# Designing a minibinder for an Acetobacter response regulator

Our target is a response regulator transcription factor from Acetobacter orientalis.

Target sequence: MFHKIPKEQNLIVILDDDKDVQFSLDSLLRSVVFTTLVFSSTDEFLTMPLPPQACCMLLDVKLGNVNGLDFLEEMAQRGLTLPVIIITGHGDIPMAVRGIKSGATDFLSKPYKDTVLLNAIADLLEKWRNNQESQEKKNKRLIITRR

Starting minibinder: SSSYSEEELIKEIKEILFEKFEDNIEKAIEFVERLLASNDPYIYRILKKVFEELEKYFKKTDPRYKELMKELFKLIQ

A model of the two together, with the target as the first chain:
């Protein structure tokens, strides 16, 4: 499933303030082919330049006192185009629905199986890569026609 | 639940199914499967209300709508 993920696109951003969740996700993702970058708060994330290897974010919809939906809107306003999978607790499904409407790619409710998470990431990365290739073709056409 | 009305949730689910995923039946089915995977009786009841509204208003429409509703009814049984 992940044998051909290039090192240029193998960094998963984890934004969740639960240390046990952070550890479990980091351990799982590093056991396949990913590296991780873990943040406990939106402020911590927003103050750091995002590495170009970042290919997906796993976002808890509740981050202490911060609403993850408001954070999704702020990412969009800043032009951050990182695809997002929402990870949500049992009682937060309505918030995940709003997240999908606001631009998140997918969501999973806790508890989820490891294989379901990995499959969601794989599907997201395949579709994201195809979109990047199409955008590059459009940009090359625009540059040529500007002459 | 506490800050999010049932009617708002129904509206947003319908919008995702038929505005965001309008031409993508596979994505619409996956979205409903994600909702059902929660095993939350409240979400199940919301989905049944969504499908009742869709059946009432859209059963006379586009062949793709009929196929979507057929697949979604299998999931809700």
């Amino acid at each position: 499933m992940f044998h051909k993920i290039p090192k240029e696109q193998n960094l998963i951003v984890i934004l969740d303030d639960d240390k046990d969740v952070q550890f479990s996700l980091d351990s799982l993702l590093r056991s396949v082919v990913f590296t991780t970058l873990v943040f406990s708060s939106t402020d911590e994330f927003l103050t750091m330049p995002l590495p170009p290897q970042a290919c997906c974010m796993l976002l808890d919809v509740k981050l202490g006192n911060v609403n993850g939906l408001d954070f999704l809107e702020e990412m969009a306003q800043r032009g951050l185009t990182l695809p997002v999978i929402i990870i949500t607790g049992h009682g937060d499904i309505p918030m995940a629905v709003r997240g999908i409407k606001s631009g998140a790619t997918d969501f999973l409710s806790k508890p989820y199986k490891d294989t379901v998470l990995l499959n969601a990431i794989a599907d997201l990365l395949e579709k994201w890569r195809n979109n990047q290739e199409s955008q590059e073709k459009k940009n090359k056409r625009l540059i040529i026609t500007r002459r | 639940s506490s800050s999010y009305s049932e009617e708002e949730l129904i509206k947003e689910i319908k919008e995702i199914l038929f505005e965001k995923f309008e031409d993508n039946i596979e994505k619409a089915i996956e979205f409903v499967e994600r909702l059902l995977a929660s095993n939350d009786p409240y979400i199940y009841r919301i989905l049944k209300k969504v499908f009742e509204e869709l059946e009432k208003y859209f059963k006379k429409t586009d062949p793709r709508y009929k196929e979507l509703m057929k697949e979604l009814f299998k999931l809700i049984q």

Every structure and every change in binding here comes from computation, not from experimental observation.

## The nonpolar patch and the neighbouring strand

We begin with three swaps in the binder: L to G at position 9, I to T at 16 and L to F at 35. This variant scores far below the starting design, which remains our incumbent. The original side chains cover a largely nonpolar patch of the target: L9 touches P94 and V97, I16 touches V97, I100 and K101, and L35 touches F107. The variant has no reliable docking, so we can only suspect that thinning this cover hurts.

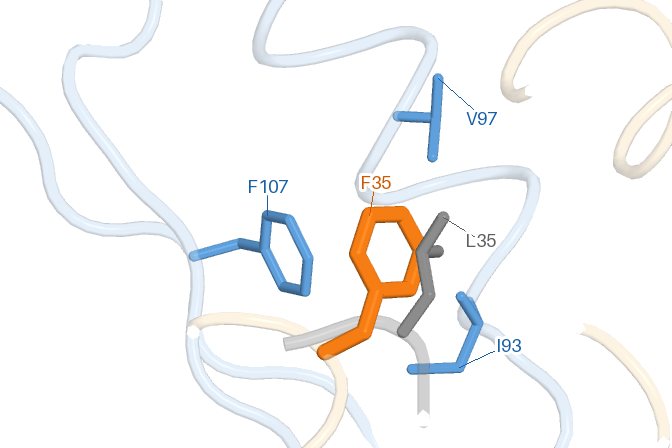
L to F at binder position 35 near target I93, V97 and F107, with the old side chain in gray, the new one in orange and the target's residues in blue. Dashes in these pictures mark polar contacts in a single prediction; the text counts only contacts that most of the models share.

Now take R to E at position 34 and I to Y at 43. Computed binding goes down sharply. The binder's R34 forms a salt bridge with target D106 and a hydrogen bond to the backbone of F107. Glutamate loses both, although it still lies against F107 and L108 and finds hydrogen bonds to S109. The tyrosine keeps the contact with target I93, so my suspicion falls on the charge reversal beside D106.

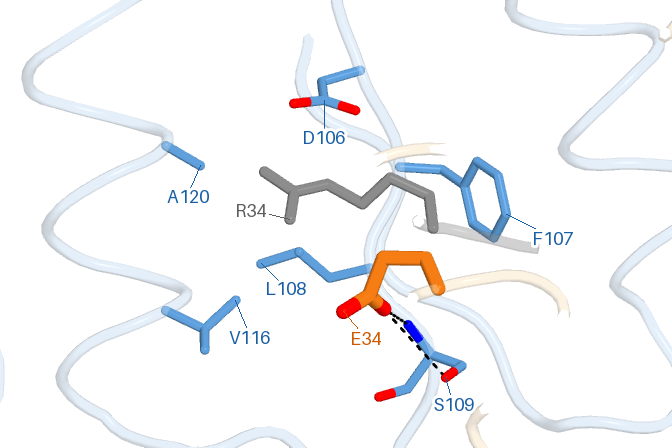
R to E at binder position 34, with target D106, F107, L108 and S109.

With Y to F at position 4, L to A at 9 and D to N at 40, the variant ranks far worse. In the incumbent, binder Y4 and L9 share target P94, while D40 has no steady partner. Alanine may be too short to replace leucine, but without a trustworthy model of the complex we cannot separate the swaps.

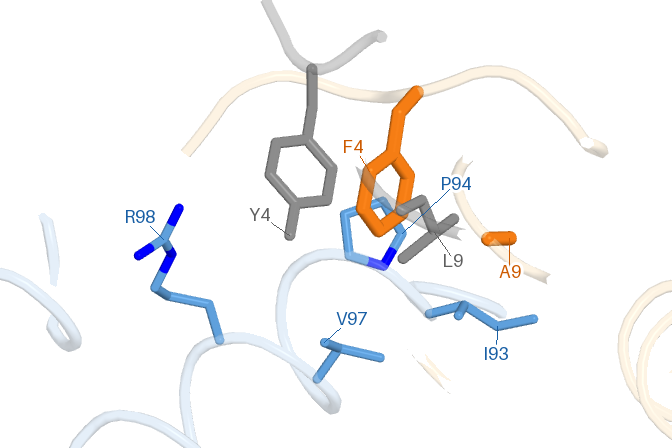
Y to F at binder position 4 and L to A at 9, with target I93, P94, V97 and R98.

Next come E to F at position 12 and I to V at 13, and the modelled interface deteriorates badly. The binder's E12 lies along target K101, whereas phenylalanine lies against R98 instead. The shorter V13 only grazes target V97, and binder R34 loses its backbone hydrogen bond. Removing an acid beside basic residues and loosening the packing could both contribute.

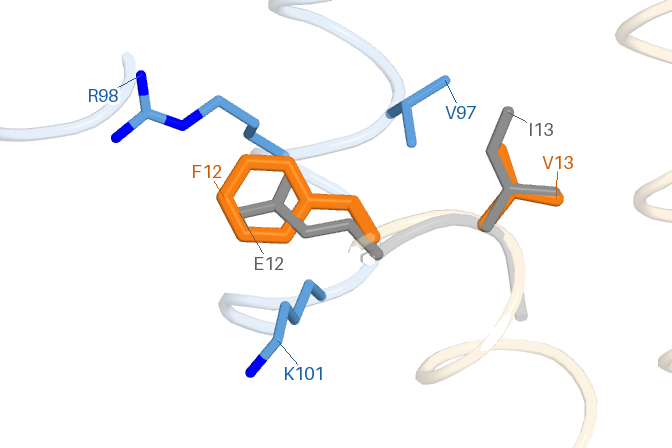
E to F at binder position 12 and I to V at 13, with target V97, R98 and K101.

Combining Y to V at position 4, L to M at 35 and A to L at 37 is predicted to be deleterious. Valine still reaches target R98 but gives up P94, which the aromatic ring covers. Methionine adds target I93 to its F107 contact, and L37 finds no steady partner where alanine brushes S109. The missing ring is one plausible cost.

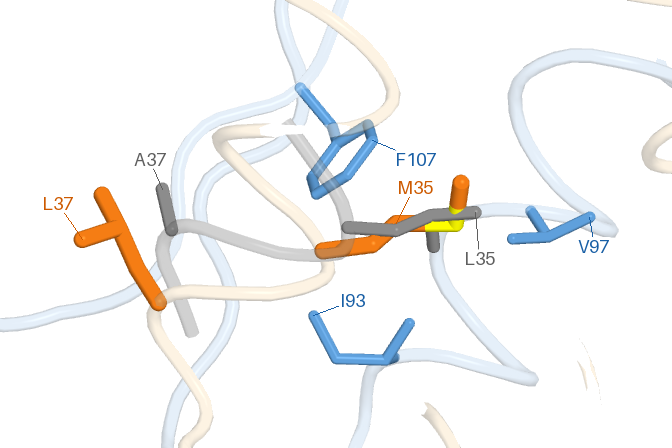
L to M at binder position 35 and A to L at 37, with target I93, V97 and F107.

## Along the binder's first helix

Our next variant carries E to P at position 15, K to R at 20 and L to I at 35. It scores far below the incumbent, and its placement on the target is uncertain. The swaps replace the binder's E15, which pairs with target K101, along with K20 on I100 and L35 on F107. Proline cannot form that salt bridge and tends to break helices, making it a natural suspect.

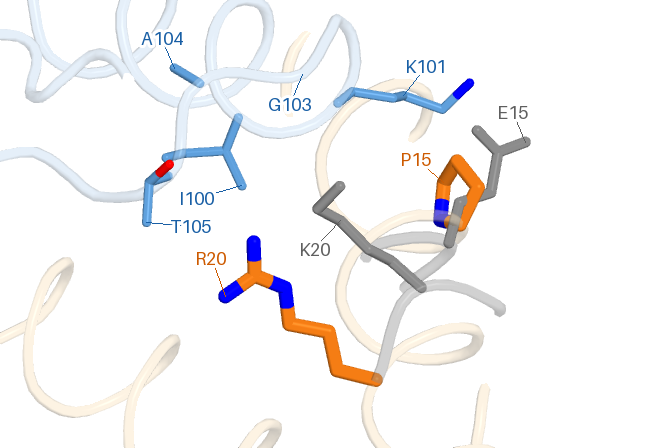
K to R at binder position 20 and E to P at 15 near target I100 and K101, with the variant laid onto the earlier design's pose.

What about Y to E at position 4, L to I at 9 and I to Q at 16? Computed binding drops steeply, and no dependable complex emerges. All three original residues pack against the target helix running from P94 to K101. Glutamate and glutamine would bring polar groups to its nonpolar face, which probably suits it poorly.

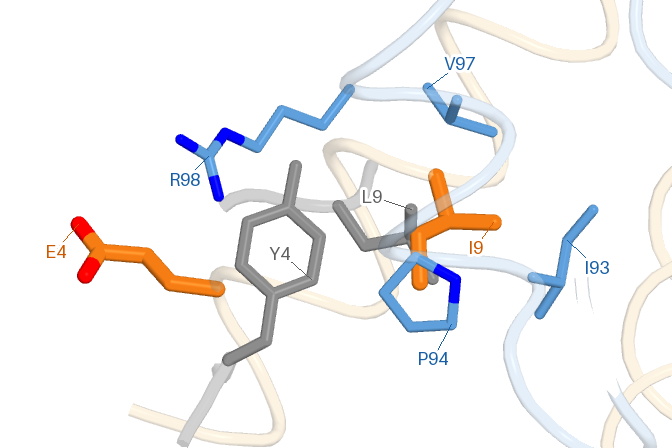
L to I at binder position 9 and Y to E at 4, with target I93, P94, V97 and R98.

With S to N at position 1, I to F at 16 and K to P at 20, the prediction is strongly deleterious. The binder's S1 has no steady contact to lose, but I16 and K20 both rest on target I100. A bulky ring might crowd that spot, and proline might distort the helix. The docking is too uncertain to tell us which.

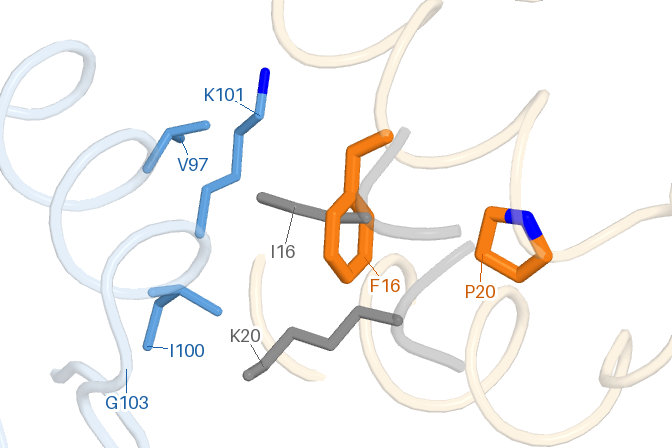
I to F at binder position 16 and K to P at 20, with target V97, I100 and K101.

## Around target F107

Here we have S to Y at position 1 and L to M at 35, and the variant ranks worse. Neither residue at position 1 holds on to the target. Methionine extends from target F107 to I93 and V97, so the contacts do not explain the decline. Perhaps its flexibility carries a cost. Notice that touching more of the target need not raise predicted binding.

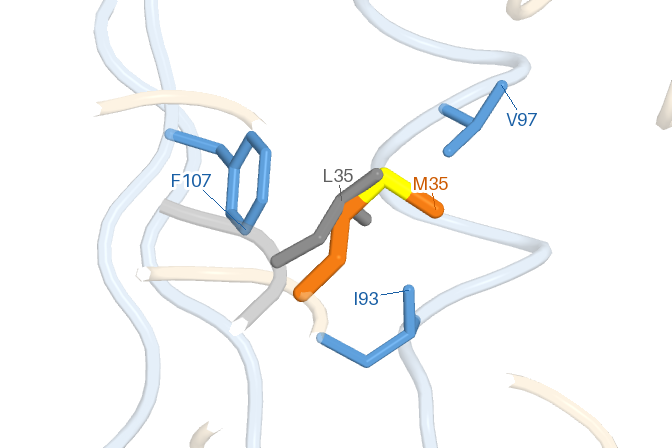
L to M at binder position 35, with target I93, V97 and F107.

Swapping I to F at position 16, R to Y at 34 and A to N at 37 makes the modelled interface deteriorate severely. Tyrosine cannot reproduce the binder's salt bridge to target D106, and phenylalanine again changes the shape presented to V97 and I100. Binder A37 has only a glancing contact to lose. These remain inferences, since the variant has no convincing position on the target.

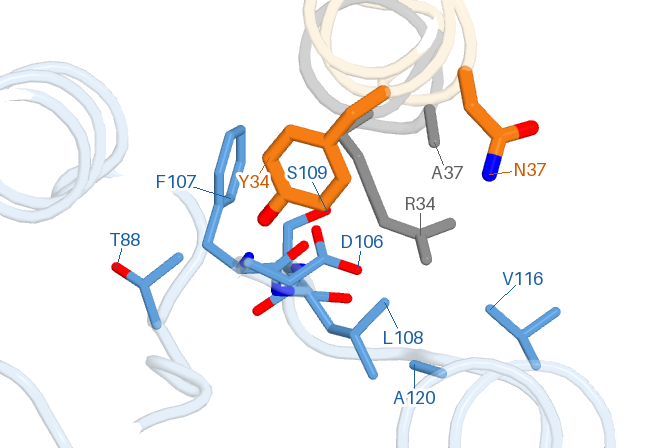
R to Y at binder position 34 and A to N at 37 near target D106, F107, L108 and S109, with the variant laid onto the earlier design's pose.

## Around target P94

Y to F at position 4, together with L to V at 9, is predicted to be neutral. Phenylalanine keeps target P94 and R98 and adds M95, while valine keeps P94 but lets go of V97. A gain may offset a loss, or both swaps may be mild. Either way, the tyrosine hydroxyl looks dispensable. We keep the incumbent and carry neither swap forward.

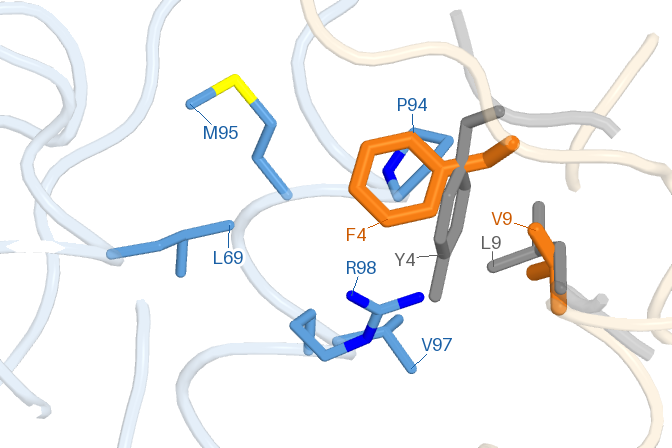
Y to F at binder position 4 and L to V at 9, with target P94, M95, V97 and R98.

Now consider L to E at position 9 and K to Q at 27. Computed binding goes far down. Glutamate loses leucine's packing on target P94 and V97, merely skimming I93 and P94. Glutamine removes a positive charge near target K127, and binder E30 gains a salt bridge there. That ought to help, so the likelier trouble is an acid on the nonpolar patch.

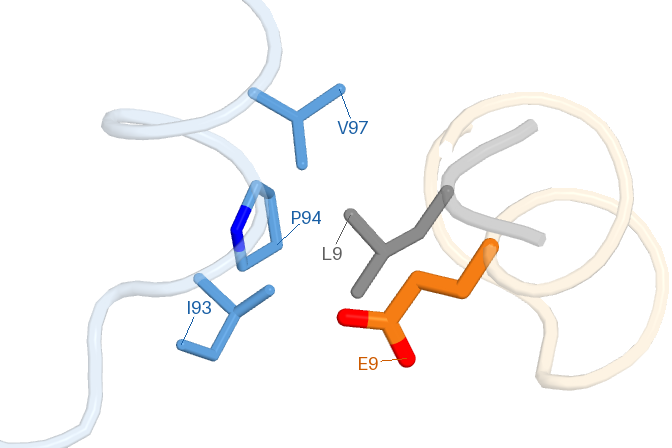
L to E at binder position 9, with target I93, P94 and V97.

## The charged edges

With E to D at position 12 and K to D at 27, the variant scores above the incumbent. The shorter acid at 12 still lies against target K101. At 27, a lysine facing the like charge of target K127 becomes an aspartate that forms a salt bridge with it. Turning repulsion into attraction is the likeliest explanation, and the gain comes despite binder I16 leaving V97 and K20 leaving I100. Both swaps go forward in our new incumbent.

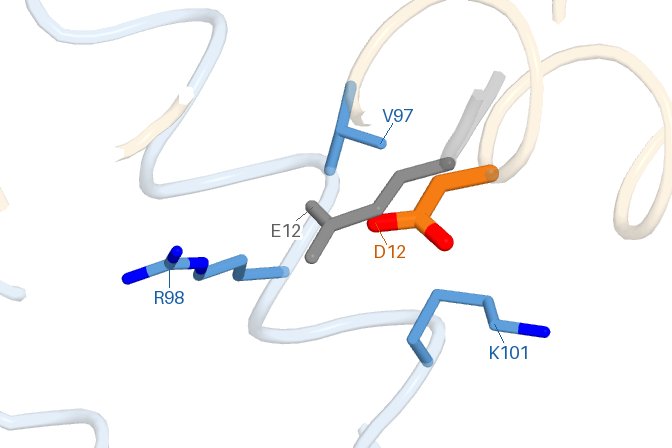
E to D at binder position 12, with target V97, R98 and K101.

On that background come Y to F at position 4, E to R at 30 and I to Y at 43. The modelled interface improves. The binder's E30 sits near the like-charged target D123, and arginine makes a salt bridge there. F4 adds target M95, Y43 adds H90 while keeping I93, and binder D12 now pairs with R98 and K101. Meanwhile, binder I13 leaves V97 and S38 leaves I93. The charge match is an appealing explanation, but no swap is tested alone. All three join the incumbent.

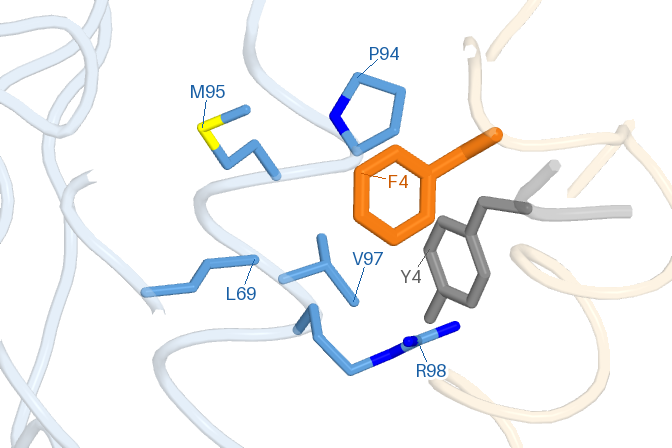
Y to F at binder position 4, with target P94, M95, V97 and R98.

## The periphery

Next are S to Y at position 3, E to D at 19 and Y to F at 65, which leave computed binding essentially level. The new tyrosine reaches target M95, where serine has no steady contact, and binder F31 picks up I100. Positions 19 and 65 have no lasting target contact before or after. The extra packing apparently adds little, and the incumbent stays.

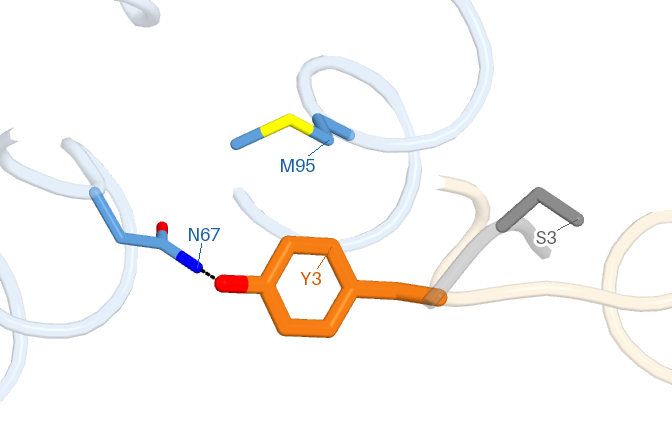
S to Y at binder position 3, with target N67 and M95.

## The salt bridges and their neighbours

Take R to K at position 30, R to Q at 34 and D to Y at 40. This variant ranks much worse. Lysine stays positive but hardly reaches target D123. Glutamine keeps only the packing on F107, losing L108, the backbone hydrogen bond and the D106 salt bridge. In the incumbent, binder D40 hydrogen-bonds to target H90, whereas tyrosine lies on I93 and P94 instead. The new packing seems unable to repay these polar losses.

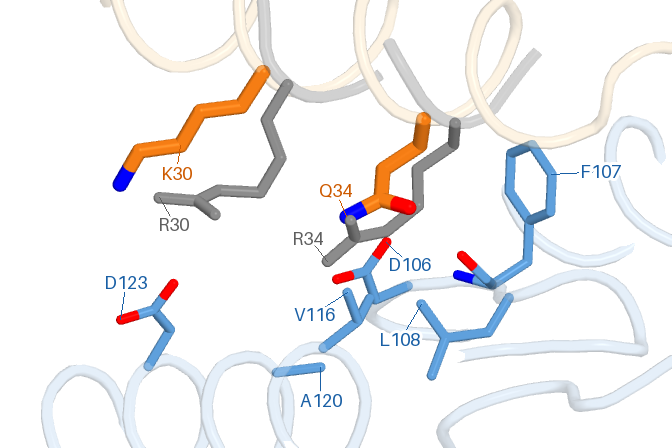
R to Q at binder position 34 and R to K at 30, with target D106, F107, L108 and D123.

D to L at position 12, F to I at 31 and A to L at 37 are predicted to be highly deleterious together. Leucine at 12 touches target V97, R98 and K101 but cannot form aspartate's salt bridges. Isoleucine at 31 trades the ring's hold on V97 and F107 for I100, and L37 only brushes V116. Binder L9 also slips off V97. Both the lost charge and the lost ring probably matter.

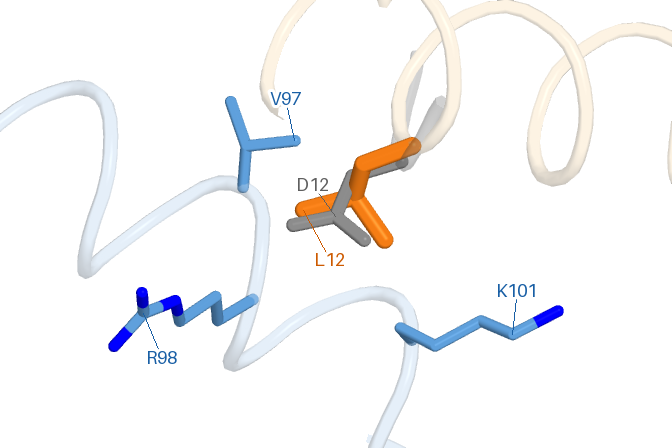
D to L at binder position 12, with target V97, R98 and K101.

With E to D at position 8, E to D at 15 and L to F at 35, the variant scores below the incumbent. The shorter acids do much the same jobs, with D8 grazing target R98 and D15 pairing with K101. Phenylalanine, however, leaves target F107 for I93 and V97, and binder S38 loses its hydrogen bond to H90. The larger ring may fit less well than leucine.

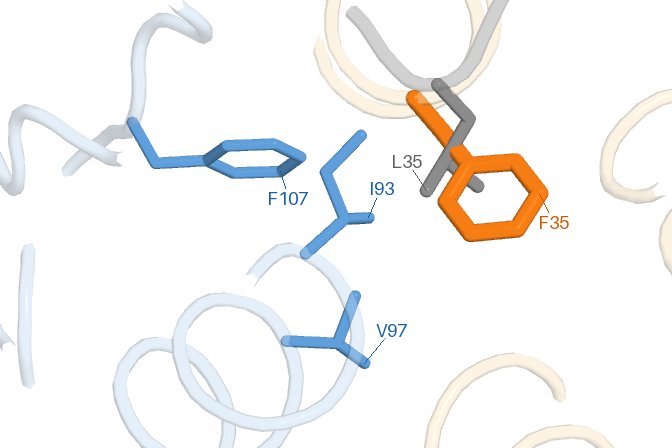
L to F at binder position 35, with target I93, V97 and F107.

## The whole interface

The best design overall ranks better than the start and has a confidently predicted interface. It carries Y to F at position 4, E to D at 12, K to D at 27, E to R at 30 and I to Y at 43.

Final minibinder: SSSFSEEELIKDIKEILFEKFEDNIEDAIRFVERLLASNDPYYYRILKKVFEELEKYFKKTDPRYKELMKELFKLIQ

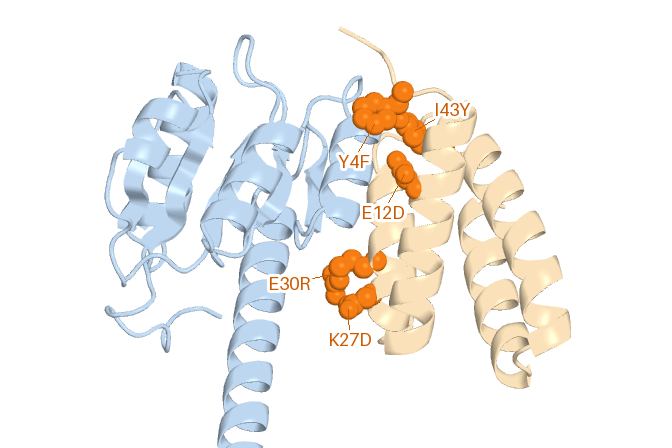
The final complex, with the target in pale blue, the binder in pale orange and the side chains that differ from the start as orange spheres.

So what does this target want? The predictions favor a nonpolar centre, with binder L9 and I16 on the target helix bearing P94, V97 and I100, and binder F31 and L35 against target F107. They favor aromatic rings alongside, with F4 over target P94 and M95, and Y43 over H90 and I93. The binder's S38 and D40 supply hydrogen bonds to target H90.

Around that centre, they favor opposite charges: acids at binder positions 12 and 15 for target R98 and K101, an acid at 27 for K127, and arginines at 30 and 34 for D123 and D106. Every variant that replaces R34 ranks far worse, as does every variant that replaces I16, though always with other swaps present.

The predictions argue against tiny or charged residues at binder position 9, nonpolar ones at 12, prolines in the first helix, and replacements for L35, even those that touch more of the target. What they favor is a well-fitted hydrophobic patch, ringed by charges that complement the target's own.